Side chain changes in a minibinder against L-2-haloalkanoic acid dehalogenase

The surface this binder covers on L-2-haloalkanoic acid dehalogenase from Bacillales includes a helix that mixes glutamates with hydrophobic side chains, along with nearby loops bearing tryptophan, tyrosine and arginine. The 88-residue minibinder meets it with its opening loop and helices 1, 2 and 4. All structures and binding effects here are computed, and none has been measured in a lab.

Target sequence: MMITTIVFDLDGTLLDRDASLLRFVRDQYDRLSFHASAVDKELYVKRFVELDRRGYVWKDQVYQQLVVEFGLPLPWEELLADYISGFQHHCVGFPNLHEALGGLKSRGLKLGLISNGYGEFQFNNIRGLGIEHYFDIVVISEWEGLRKPDPRIFNNTLHRLESKSEESIYVGDHPVNDITASRDVGMKGIWKRDLYYDRNFARDGEIGDLIEIMDFIEN

Starting binder: NESFDFSSEFFYNMSESSLRKFLLRLQESFLKAFEKRNKKKGGSLSPKVEELKKLLEYYKKNSEKMSKKEMLKNFNEFMKVVQEILKH

Each mutant is built from and compared with the best design so far, called the parent sequence.

The first mutant combines S8Y and E9T. Binder S8, in the opening loop, grazes target N116 and G117, while E9 in helix 1 forms a salt bridge with target R147. The pair is predicted to be harmless but no help, so the parent sequence stays. Y8 lies against R147 and T9 has no lasting partner, so new packing may offset the lost charge pair.

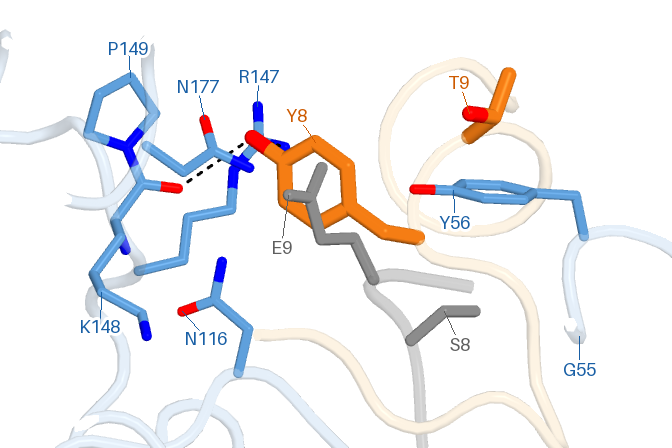
S8Y and E9T near target N116 and R147, with old side chains gray, new ones orange and target residues blue. Only one of the repeated predictions is pictured each time, with dashes for its possible hydrogen bonds; the text follows the consensus of the predictions, so the two can differ.

K80R changes a helix 4 lysine that only brushes target E120. Affinity is expected to stay about the same, and K80 remains. The arginine finds no stable contact, suggesting that this position contributes little.

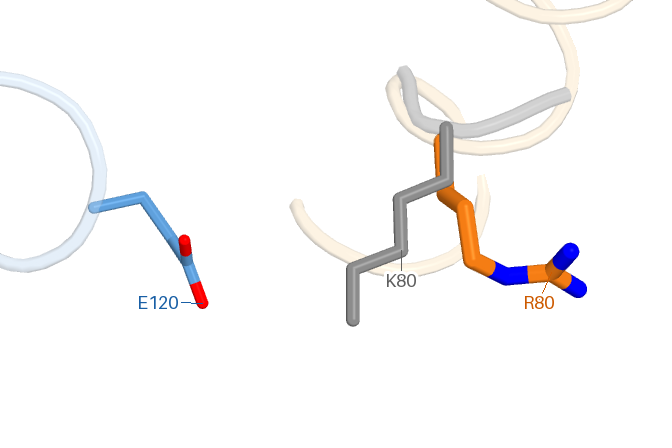
K80R beside target E120.

K69R makes the same swap earlier in helix 4, where the lysine just reaches target W143. This change is predicted to strengthen binding and is carried forward. R69 donates a hydrogen bond to the W143 backbone, probably because its longer side chain and broad guanidinium group reach the carbonyl more easily.

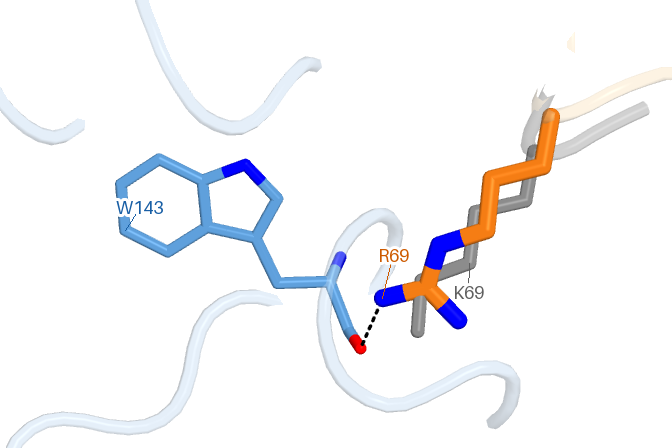
K69R beside target W143.

L86M replaces a helix 4 leucine resting on target E78 and A81. It is expected to enhance affinity and joins the parent sequence. Methionine keeps both partners, while binder S29 gains a hydrogen bond to target E77 and binder R37 loses its salt bridge with E78. The flexible, unbranched chain may let the helices settle together more comfortably.

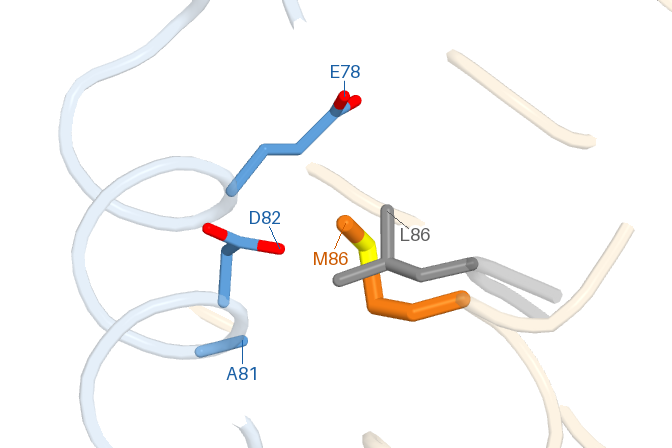
L86M with target E78, A81 and D82.

In helix 2, S29V alters the serine that sits against target W76 and E77 and hydrogen bonds to the latter. The change is predicted to destabilize the complex severely and is dropped. No reliable bound arrangement emerges. Valine lacks the hydroxyl, and its branched shape may also crowd this spot.

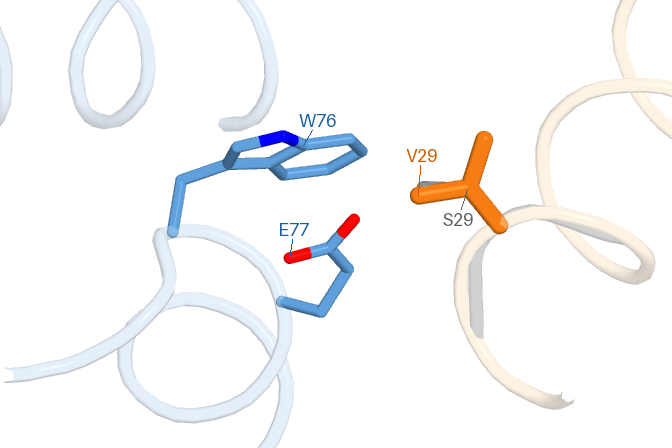
S29V overlaid on the earlier design's pose, near target W76 and E77.

M79W and Q83L come together in helix 4, where M79 lightly touches target I84 and Q83 leans on target S85. They are predicted to weaken binding greatly, and neither is kept. The binder cannot be placed with confidence. Tryptophan's bulk or the loss of a polar neighbor for S85 could be responsible.

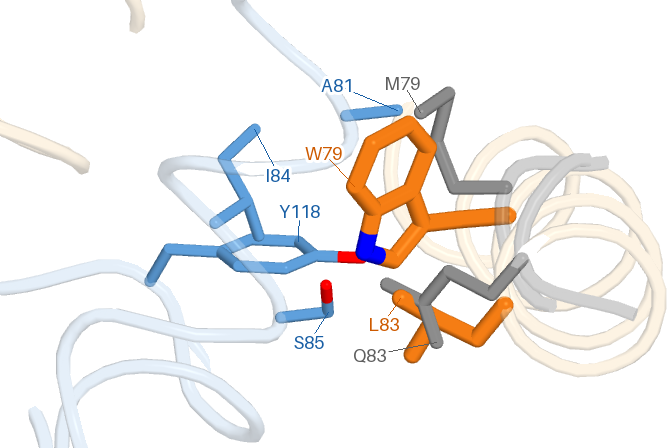
M79W and Q83L near target A81, I84, S85 and Y118.

F34V shrinks a helix 2 residue whose ring lies on target E78. A large reduction in affinity is expected, so F34 stays. Valine makes no persistent contact, and the hydrogen bond from binder S29 to target E77 disappears too. The ring likely covers the glutamate's methylene groups and helps position the helix.

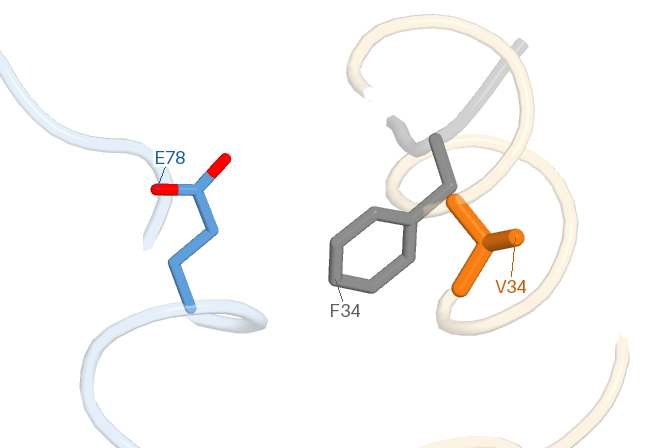
F34V beside target E78.

The next mutant pairs F6Y with N76T. Loop residue F6 contacts target I84, and N76 in helix 4 packs against and hydrogen bonds to target Y118. Together they are predicted to stabilize the complex, and both are adopted. Y6 now lies on target Y56, T76 keeps the Y118 hydrogen bond while touching target E120, and binder R37 regains its salt bridge with target E78. Aromatic packing or threonine's compact fit could explain the gain, but their shares cannot be separated.

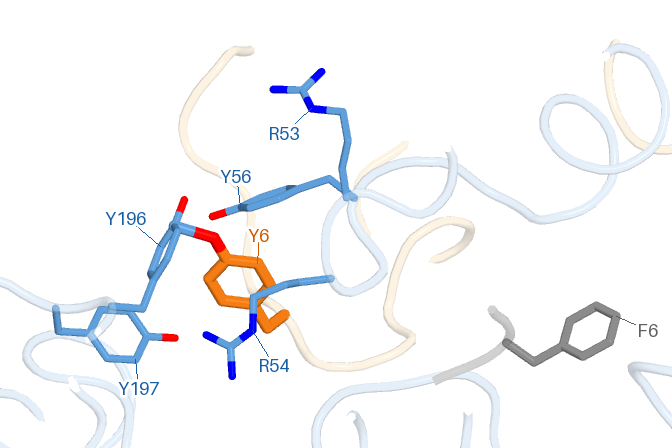
F6Y near target R54, Y56 and Y196, with the old binder overlaid on the new pose.

E9F and T76S alter two polar contacts: binder E9 now rests on and hydrogen bonds to target N116, while T76 engages target Y118 and E120. The combination is predicted to be harmful and is set aside. The binder shifts, F9 has no steady partner, and S76 keeps the Y118 bond but loses E120. Either glutamate's hydrogen bond or threonine's methyl group may be missed.

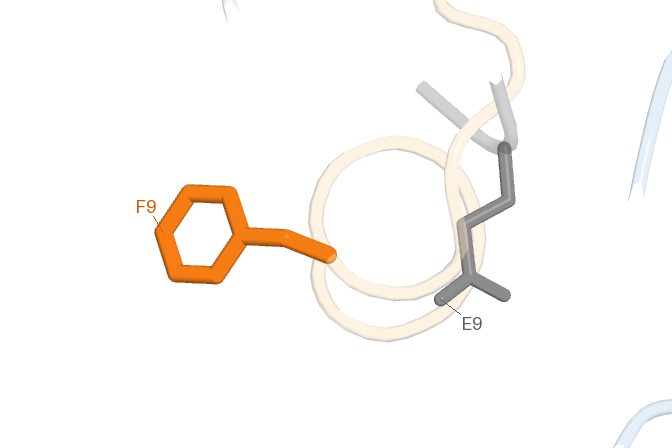
E9F, with the old binder overlaid on the new pose.

Another mutant combines T76S with F75I, changing the same threonine and a neighboring ring that skims target Y118. Binding is predicted to weaken sharply, so the parent sequence stands. I75 still skims Y118 and S76 still bonds to it, but the E120 contact goes and the binder moves. Its Y6 trades target Y56 for I84 and Y118, and its M79 leaves target A81. Both serine mutants shift, hinting that threonine helps seat helix 4, though neither tests T76S alone.

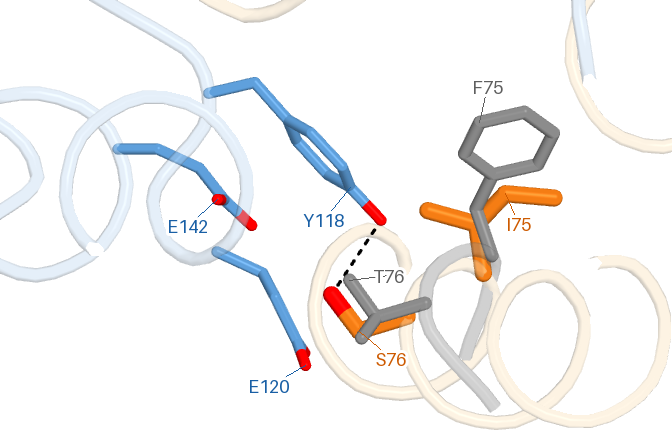
F75I and T76S near target Y118, E120 and E142.

L26Y and M86H change a helix 2 leucine touching target W58 and W76, and the methionine on target E78 and A81. The pair is expected to reduce affinity drastically and is discarded. There is no dependable model of this complex. Both changes put rigid, more polar rings in place of nonpolar chains, and either might fit poorly.

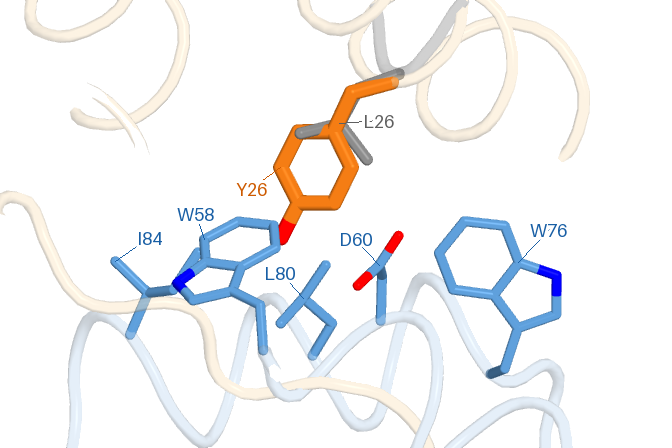
L26Y overlaid on the earlier design's pose, near target W58, W76 and L80.

A33G removes the methyl group with which helix 2 meets target E77. This is predicted to be very harmful, and alanine is retained. The mutant has no convincing docked position. Besides giving up the contact, glycine frees the backbone and probably loosens the helix.

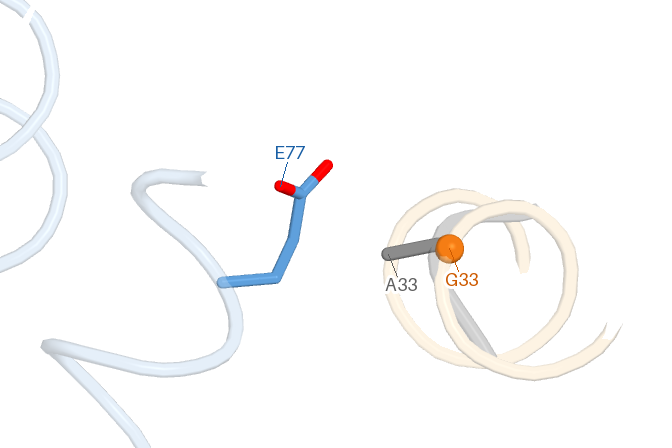
A33G beside target E77.

Y6P and E9K replace the binder's partners for target Y56 and N116, respectively. The predicted effect is neutral, and neither is taken up. P6 settles on target W58, K9 has no consistent contact, and binder F4 picks up target R54. The opening loop seems able to compensate by finding other partners.

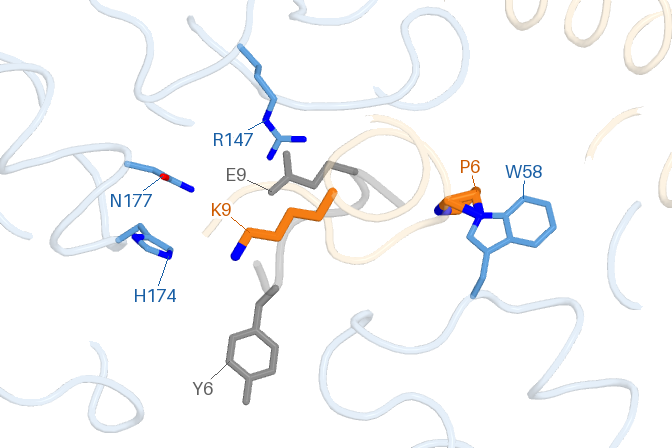
Y6P and E9K near target W58 and R147, with the old binder overlaid on the new pose.

S7R and F30M involve a loop serine grazing target D11 and a helix 2 ring lying across target E77, L80 and A81. This mutant is predicted to strengthen binding and becomes the parent sequence. R7 still only grazes D11, and M30 has the same partners as the ring, so the contacts do not explain the gain. Charge attraction at position 7 or a more adaptable fit at 30 is possible.

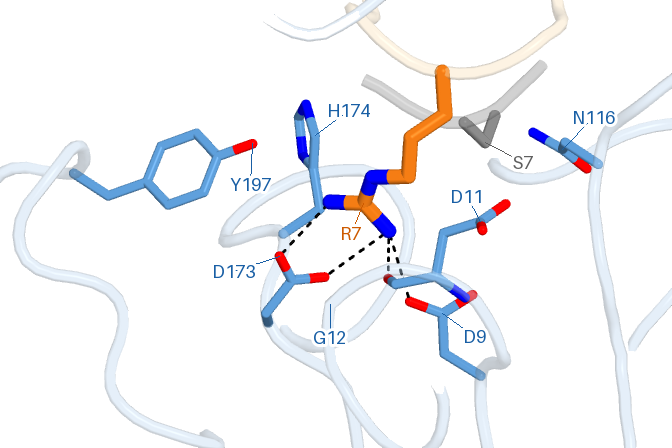
S7R near target D9, D11 and D173.

N1G and Y12F alter the binder's first residue, which has no regular target contact, and a helix 1 tyrosine against target R147. Predicted stability of the complex hardly moves, and the parent sequence is unchanged. G1 stays free, F12 touches target G145, L146 and R147, and binder E9 also meets R147. These added contacts apparently bring little.

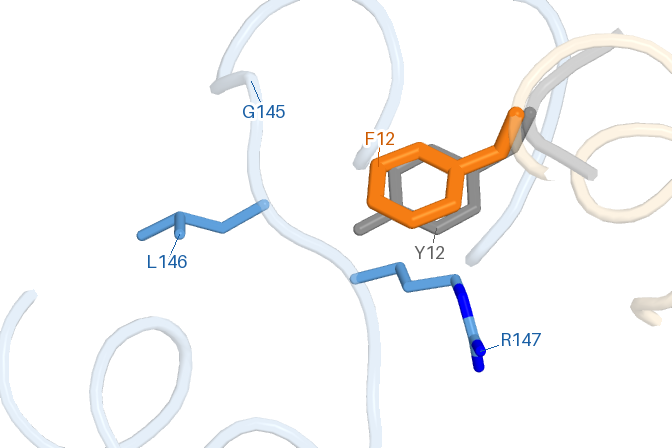
Y12F with target G145, L146 and R147.

F22L and A33P both fall in helix 2, where F22 covers target W58 and D60 and A33 meets target E77. They are predicted to destabilize the complex greatly and are rejected. No trustworthy placement results. Proline lacks the backbone NH that a helix needs, and leucine offers W58 less flat surface, so either could contribute.

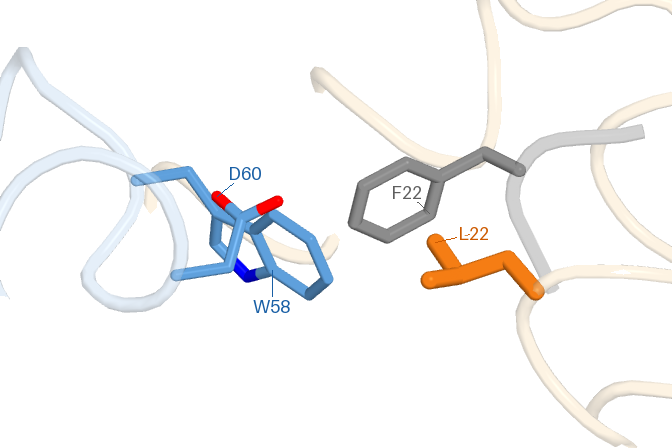
F22L near target W58 and D60.

M79I changes the helix 4 methionine that now spans target A81 and I84. It is expected to reduce affinity, so methionine stays. Isoleucine holds only I84, although binder F75 gains packing with target Y118 and binder V82 with A81. The shorter, branched chain probably cannot bridge the patch as well.

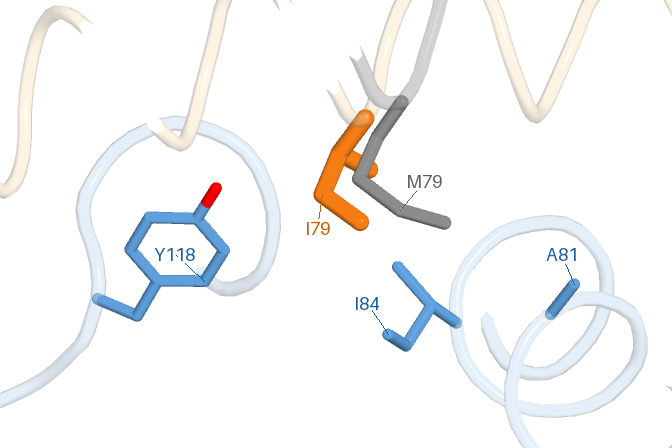
M79I with target A81, I84 and Y118.

Y12F on its own removes the hydroxyl from the ring lying on target R147. It is predicted to be harmless, without benefit, and is not adopted. F12 keeps that contact, and binder R37 adds packing against target E78. As in the earlier pairing, the hydroxyl appears dispensable.

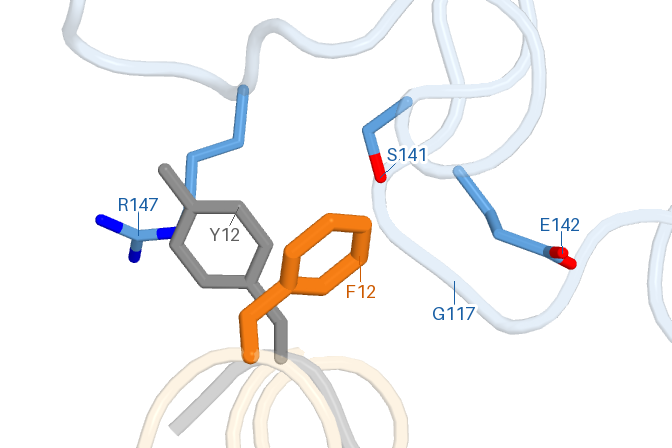
Y12F near target E142 and R147.

The best design overall carries F6Y, S7R, F30M, K69R, N76T and L86M. It is predicted to bind far more strongly than the starting binder, with a confidently modelled interface.

Final binder: NESFDYRSEFFYNMSESSLRKFLLRLQESMLKAFEKRNKKKGGSLSPKVEELKKLLEYYKKNSEKMSKREMLKNFTEFMKVVQEIMKH

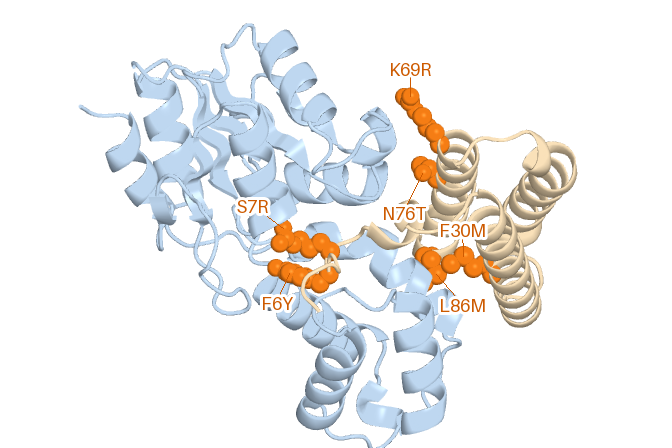
The final complex, with the target pale blue, the binder pale orange and side chains that differ from the start as orange spheres.

The predictions favor a closely fitted, mostly nonpolar face against target W58 and the helix from W76 to S85. On binder helix 2, that means a small hydrogen bond donor at 29, alanine at 33 and a large ring at 34. F22, L26 and helix 4's Q83 are worth retaining, though each is changed only in a pair. Flexible methionine is favored at binder positions 79 and 86 around target A81, and at 30 when accompanied by R7.

Elsewhere, the predictions favor arginine at binder position 69 to reach the target W143 backbone, and threonine at 76 for target Y118 and E120, together with tyrosine at 6. Either tyrosine or phenylalanine at 12 suits target R147, and the opening loop and position 80 look comparatively tolerant. The changes to avoid are glycine and probably proline within helix 2, branched replacements at 29, 34 and 79, and, less certainly, serine at 76 or rings at 26, 79 and 86.